# Reading a nanobody interface through its mutations

The target was a DUF7344 domain-containing protein from Halobacteriales.

Target sequence: MAVEHGEGLPGHVVDDLLASPRRRRLLGILRREDRPVCLTELATELAAAGPDGSTEAVSAAERRAVEARLREEDVPKLLATDVVAYDSTLDALSLSGSAAQVEPRLADEP

Starting nanobody, numbered sequentially along the chain: QVQLVESGGGMVQPGGSLRLSCAASGFTVDEVVMSWVRRAPGKGPEWVSQIAPGGGYIDYADSVKGRFTISRDNAKNTLYLQMNSLKPEDTALYYCAKFSWRDGRIDVYWGQGTQVTVSS

Co-folded model of the target and the binder:
Amino acid sequence: MAVEHGEGLPGHVVDDLLASPRRRRLLGILRREDRPVCLTELATELAAAGPDGSTEAVSAAERRAVEARLREEDVPKLLATDVVAYDSTLDALSLSGSAAQVEPRLADEP
Amino acid sequence: QVQLVESGGGMVQPGGSLRLSCAASGFTVDEVVMSWVRRAPGKGPEWVSQIAPGGGYIDYADSVKGRFTISRDNAKNTLYLQMNSLKPEDTALYYCAKFSWRDGRIDVYWGQGTQVTVSS
């Protein structure tokens, strides 16, 4: 039964999703954590995208700005293509059925 | 009550045009992220186009850039997708979708879809 796994995404859809450095890093975090990760935690880690990746220097305003971009720009695209799933109780994302098509292209992400 | 009703699909020859409509009720289309998503036979879902609230960003999948145009008519609370230069590869069930956040949770609503078939 192939309908539930990611075999169905056209390659150009995968290319478009991965054109954003932010989306690539987001997906890398989800792969590394291998669990649902809440949007606040994702936003904090993405905002700490400096060389050392420290989250201690991330202000609340920086976190909120990144979180707004995730909610408005990235999450809708990733949900629409079944690359991520959203858990409304946890306000969290996890990799979903089509993620198998993007994971090999994330070799350079954390 | 949130409702999305797609219409405007049909059969066209390659090179033809169609305009899809998504009539919305229960929310205001210019205050949320609205998207067009399509599902071709035997393929997974493909994000086609997205329009952000507040007159912000409009984006398209590379496969449709220059041929498709997303728009909205706030007076009619309706989202549109103008599709020109249609190809057999555009054959799919097209859905409009609403993405809005409430109290830290996303509300995602889909219409029923409207079928587009591009065939000679």
């Amino acid at each position: 039964m192939a309908v539930e796994h990611g075999e169905g995404l056209p390659g150009h859809v995968v290319d478009d999703l991965l054109a954003s450095p932010r989306r690539r890093r987001l997906l890398g975090i989800l792969r590394r954590e291998d669990r649902p990760v809440c949007l606040t935690e994702l936003a904090t880690e993405l905002a700490a995208a400096g060389p050392d990746g420290s989250t201690e220097a991330v202000s609340a305003a920086e976190r909120r700005a990144v979180e707004a971009r995730l909610r408005e720009e990235d999450v809708p695209k990733l949900l629409a293509t079944d690359v991520v799933a959203y858990d409304s109780t946890l306000d969290a994302l996890s990799l979903s059925g089509s993620a198998a098509q993007v994971e090999p292209r994330l070799a350079d992400e954390p | 009550q949130v409702q999305l009703v797609e219409s405007g699909g049909g059969m066209v020859q390659p090179g033809g045009s169609l305009r899809l409509s998504c009539a919305a009720s229960g929310f205001t289309v210019d205050e949320v992220v609205m998207s067009w998503v399509r599902r071709a036979p035997g393929k997974g879902p493909e994000w086609v186009s997205q329009i952000a609230p507040g007159g912000g960003y409009i984006d398209y999948a590379d496969s449709v850039k220059g041929r498709f145009t997303i728009s909205r008519d706030n007076a009619k609370n309706t989202l549109y997708l103008q599709m020109n230069s249609l190809k057999p590869e555009d054959t799919a069930l097209y859905y409009c979708a609403k993405f809005s956040w409430r109290d830290g949770r996303i509300d995602v609503y889909w219409g029923q879809g409207t079928q587009v078939t591009v065939s000679s």

All structures and binding effects described here were predicted by computation, and none was measured in an experiment.

## 1. W101H

The first mutation replaced Trp101, in the binder's CDR3 loop, with the smaller, more polar histidine. The starting design had no reliable placement on the target, so the tryptophan's partners were unknown. The modelled interaction stayed about the same, and the start remained the baseline. The variant's placement was also uncertain, so the tie said little about this position.

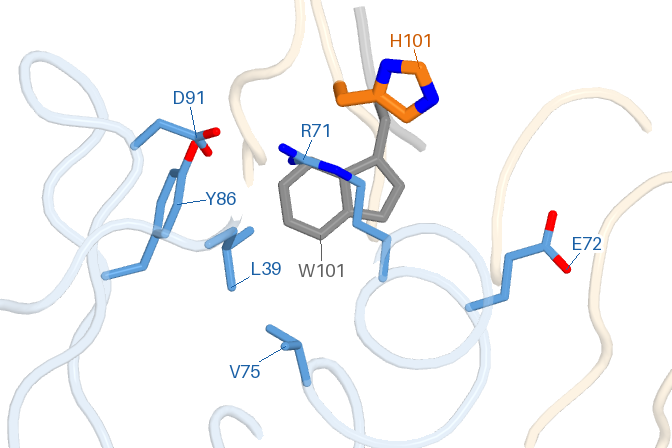
W101H near target Leu39, Arg71, Val75 and Tyr86, with the old side chain in gray, the new one in orange and target residues in blue. Dashes in these pictures mark polar contacts in a single prediction; only those that persist from model to model count as bonds in the text.

## 2. V33M+G104R

This step put methionine in place of Val33 in CDR1 and arginine in place of Gly104 in CDR3. Neither old residue had assignable contacts. Together the mutations weakened the modelled interaction, and they were dropped. Both added bulk, but no dependable structure emerged, and their effects could not be separated.

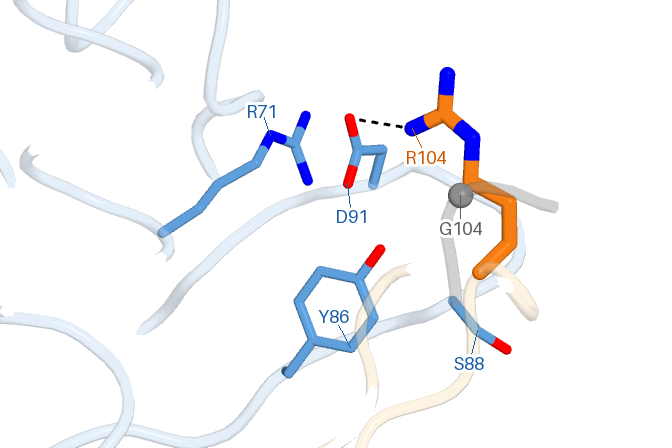
G104R near target Arg71, Tyr86, Ser88 and Asp91, with the old binder laid onto the new pose.

## 3. V33G

Binder Val33, its partners still unknown, lost its side chain altogether. The modelled interaction got weaker, so valine stayed. There were no trustworthy contacts to explain this, although glycine generally removes hydrophobic surface and loosens a loop.

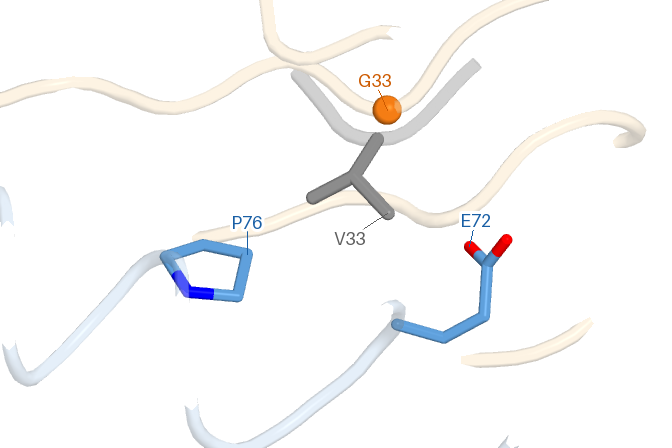
V33G beside target Glu72 and Pro76.

## 4. I106L

Ile106 in CDR3, also without defined contacts, became its isomer leucine. The modelled interaction grew stronger, and I106L entered the baseline. The binder now had a credible placement, with Leu106 resting against target Tyr86. Moving the side-chain branch one carbon away from the backbone may have eased the loop's fit beside that ring.

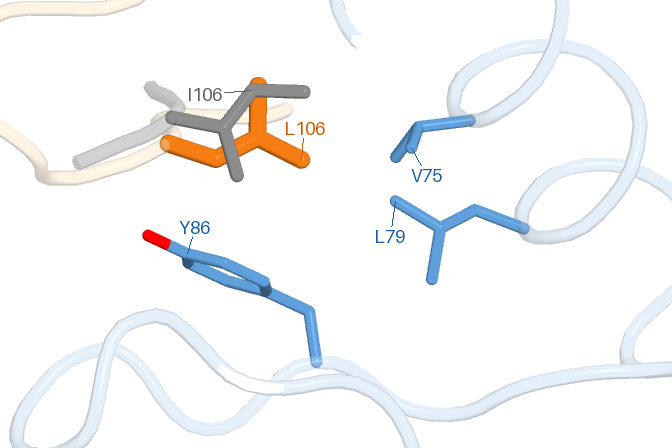
I106L with target Val75, Leu79 and Tyr86.

## 5. V33I

Binder Val33, which lay against target Glu72 and Pro76, was changed to isoleucine. This strengthened the modelled interaction, and V33I was carried forward with I106L.

Ile33 touched the same two residues. Elsewhere, binder Gln50 lost a hydrogen bond to the backbone of target Glu73, and binder Arg105 lost contact with target Ser88. Isoleucine keeps valine's branch at the beta carbon and adds one carbon, so it plausibly filled the space better.

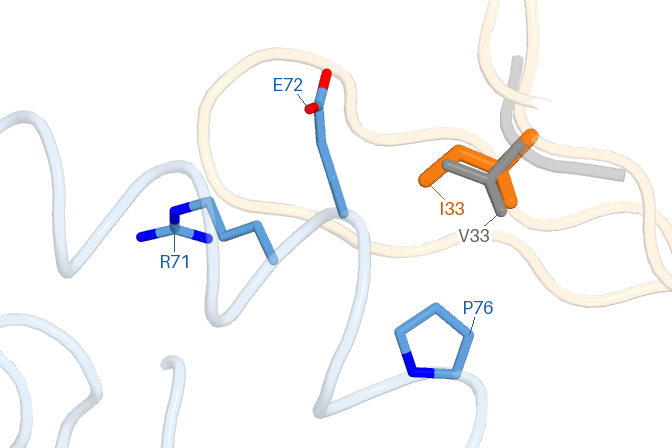
V33I next to target Arg71, Glu72 and Pro76.

## 6. W101H

Histidine was tried at binder position 101 on the updated baseline. Here Trp101 nestled among target Leu39, Arg71, Val75 and Tyr86 and hydrogen-bonded to the Arg71 backbone. The modelled interaction became far weaker, and tryptophan was retained.

The variant could not be placed reliably, probably because histidine's single ring was too small to span those residues. The same mutation may have looked neutral in step 1 because that design had no settled interface to lose.

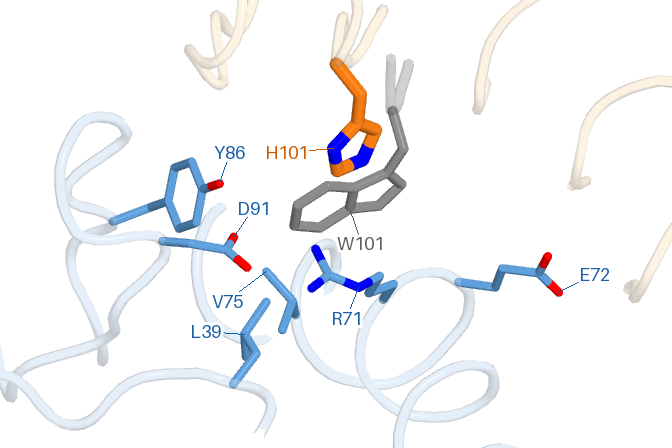
W101H among target Leu39, Arg71, Val75 and Tyr86.

## 7. F99V

Valine replaced Phe99, a CDR3 residue whose ring lay against target Pro76 and Leu79. The result was a far weaker modelled interaction, and the mutation was discarded. The binder no longer had a well-defined position. Valine is hydrophobic too, but it probably could not cover the surface that the ring had reached.

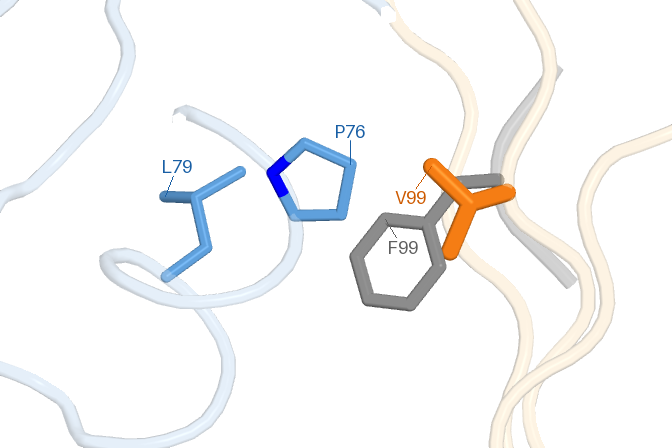
F99V with target Pro76 and Leu79.

## 8. D59H

Asp59 in CDR2, which formed a salt bridge with target Lys77, was mutated to histidine. The modelled interaction weakened, so aspartate stayed. His59 only grazed target Glu73, while binder Leu106 gained a backbone hydrogen bond to target Tyr86. A mostly neutral histidine cannot supply a carboxylate's charge, making the lost salt bridge the likely cost.

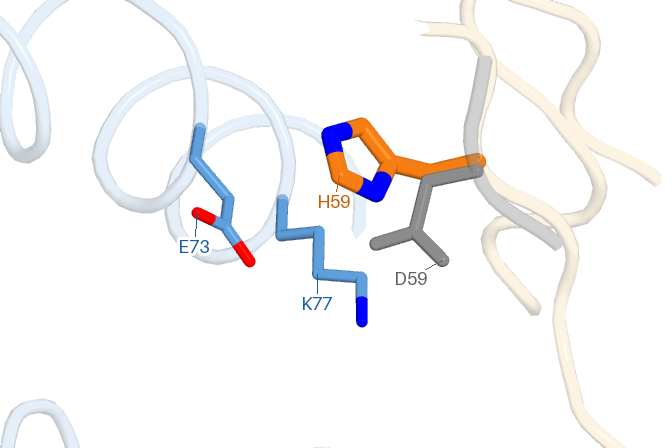
D59H near target Glu73 and Lys77.

## 9. I33L

Binder Ile33, in contact with target Glu72 and Pro76, was swapped for leucine. The modelled interaction got far weaker, and the baseline kept isoleucine.

Leu33 touched the same residues, and the backbone hydrogen bond from binder Leu106 to target Tyr86 appeared again, so the contacts did not explain the loss. The position may prefer beta branching, which valine and isoleucine have and leucine, glycine and methionine lack.

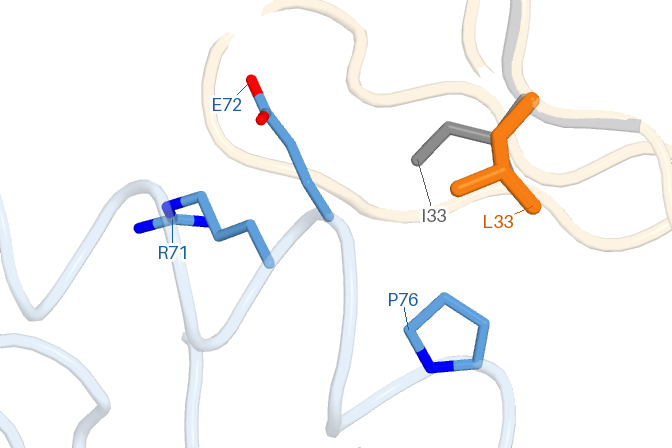
I33L beside target Arg71, Glu72 and Pro76.

## 10. W101F

Phenylalanine took the place of binder Trp101, which contacted target Leu39, Arg71, Val75 and Tyr86. A far weaker modelled interaction followed, and the mutation was left behind. No convincing placement remained. An aromatic ring alone was apparently insufficient: phenylalanine is smaller than tryptophan and has no ring NH to offer the backbone of target Arg71.

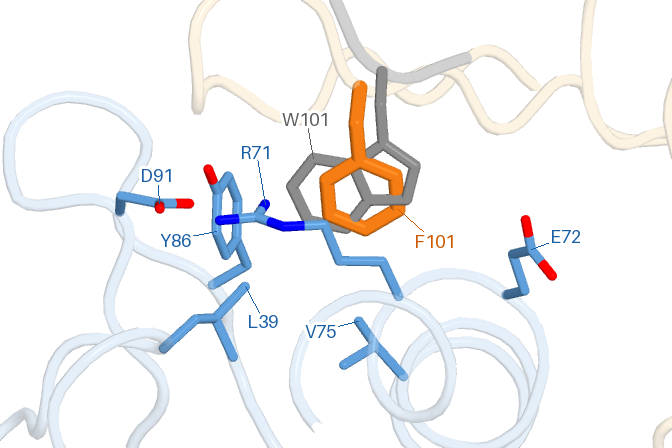
W101F among target Leu39, Arg71, Val75 and Tyr86.

## 11. Q50T+S100D

Gln50 in CDR2 became threonine, and Ser100 in CDR3 became aspartate. The glutamine had hydrogen-bonded to the backbone of target Glu72 and leaned on target Pro76, whereas the serine had no consistent target partner. With this pair the modelled interaction got stronger, and both mutations joined the baseline.

Thr50 only brushed Glu72, and Asp100 made no lasting contact. The gains lay elsewhere: binder Pro45 met target Val3, binder Tyr57 met target Glu72, and the backbone of binder Leu106 hydrogen-bonded to target Tyr86. The pair may have let the binder settle differently, but neither mutation was tried alone, so neither could take the credit.

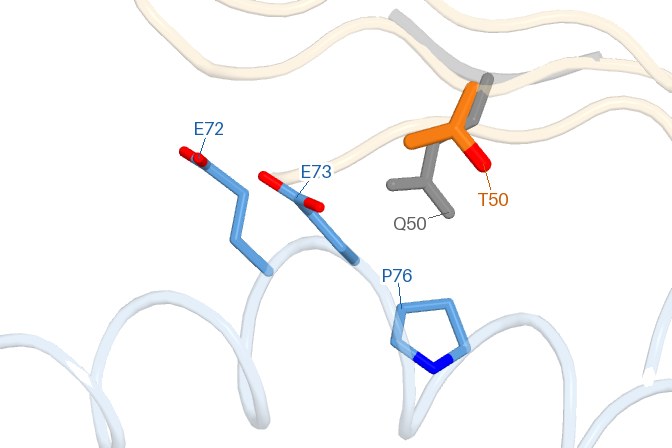
Q50T with target Glu72, Glu73 and Pro76.

## 12. W101A

Binder Trp101, still set against target Leu39, Arg71, Val75 and Tyr86, was cut back to alanine. This made the modelled interaction far weaker and was not kept. Ala101 retained only a glancing contact with Arg71. The loss was consistent with a methyl group replacing neither the indole's broad surface nor its hydrogen bond.

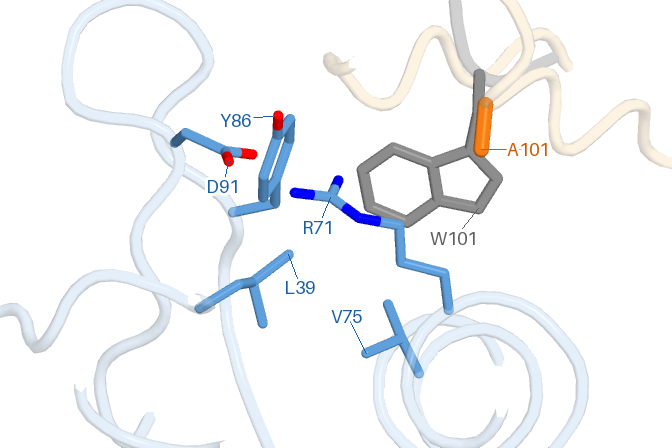
W101A near target Leu39, Arg71, Val75 and Tyr86.

## 13. W101K+G104R

Two positive side chains were introduced into CDR3. Lysine replaced Trp101 at its site around target Leu39, Arg71, Val75 and Tyr86, and arginine replaced Gly104, whose backbone hydrogen-bonded to Tyr86. The modelled interaction came out far weaker, leaving the baseline unchanged.

The variant's position on the target was uncertain. Given steps 6, 10 and 12, losing tryptophan could have been enough to explain this. G104R was never tested alone, so its contribution remained unknown.

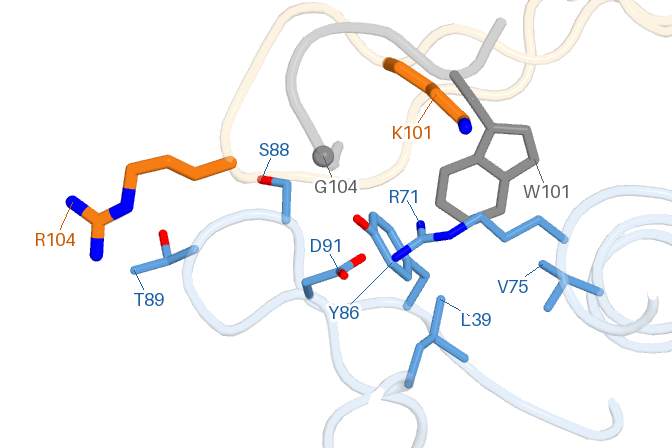
W101K+G104R laid onto the earlier design's pose, near target Leu39, Arg71, Val75, Tyr86, Ser88 and Asp91.

## 14. F99I

Binder Phe99, which bridged target Pro76 and Leu79, was replaced with isoleucine. The modelled interaction weakened sharply, and phenylalanine stayed. Ile99 still touched Pro76 but no longer reached Leu79. Together with the valine result, this suggested that the site needed the length and flat face of the ring.

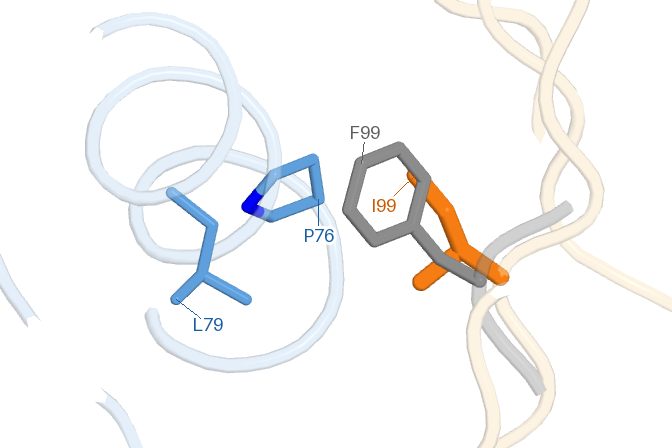
F99I beside target Pro76 and Leu79.

## 15. L106I

Binder Leu106, which lay against target Tyr86 and made a backbone hydrogen bond to it, was returned to isoleucine. The modelled interaction became weaker, so leucine remained.

Ile106 preserved both contacts, and binder Arg105 even gained one with target Ser88, so the contacts offered no clear explanation. The result nevertheless agreed with step 4, suggesting a preference for leucine's shape that was the reverse of the preference at position 33.

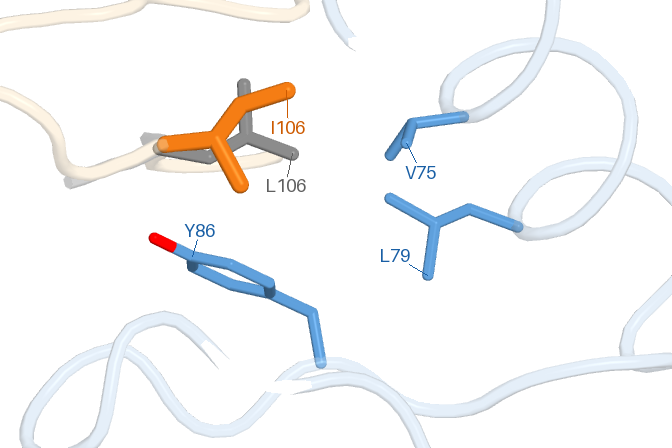
L106I with target Val75, Leu79 and Tyr86.

## 16. D107S

Asp107 in CDR3, which had no persistent contact with the target, became serine. A stronger modelled interaction resulted, and D107S was adopted. Ser107 had no regular partner either, so direct contacts could not account for the gain. Removing a negative charge may have reduced repulsion from this acidic target, or changed the loop's preferred shape.

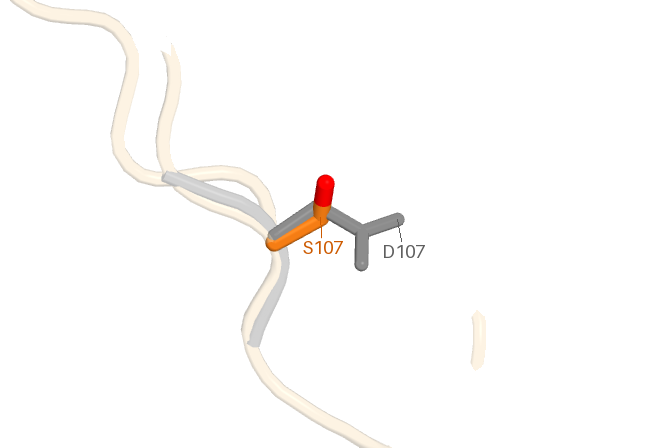
D107S, with no target residue close enough to be drawn.

## The final design and what the target wants

The best design carried V33I+Q50T+S100D+I106L+D107S. Its modelled interaction was far stronger than that of the start, and its interface was predicted with confidence.

Final sequence: QVQLVESGGGMVQPGGSLRLSCAASGFTVDEVIMSWVRRAPGKGPEWVSTIAPGGGYIDYADSVKGRFTISRDNAKNTLYLQMNSLKPEDTALYYCAKFDWRDGRLSVYWGQGTQVTVSS

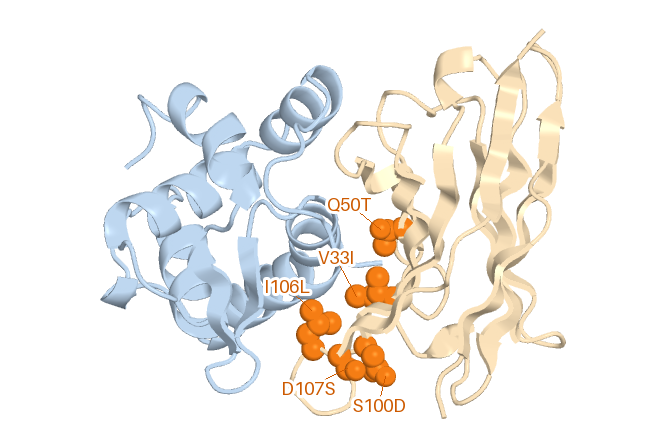
The whole final complex, with the target in pale blue, the binder in pale orange and the side chains that differ from the start as orange spheres.

The binder's framework also took part, though no step mutated it. Val37, Pro45 and Trp110 gathered around target Ala80, Trp47 lay against target Lys77, Arg39 formed a salt bridge with target Glu7, and Glu46 hydrogen-bonded to target His12. Binder Asp62 sat near target Asp16, a possible repulsion that went untested.

Above all, the predictions favored two large aromatic side chains in CDR3: Trp101, to cover target Leu39, Arg71, Val75 and Tyr86 and bond to the Arg71 backbone, and Phe99, to span target Pro76 and Leu79. Around these they favored a beta-branched Ile33 against target Glu72, Leu106 against target Tyr86, and a negative Asp59 opposite target Lys77. They also preferred Ser107 and the pair of Thr50 and Asp100, apparently for indirect reasons.

The changes to avoid, according to the predictions, were shrinking either aromatic residue, removing the charge at binder position 59, and treating leucine and isoleucine as interchangeable at positions 33 and 106.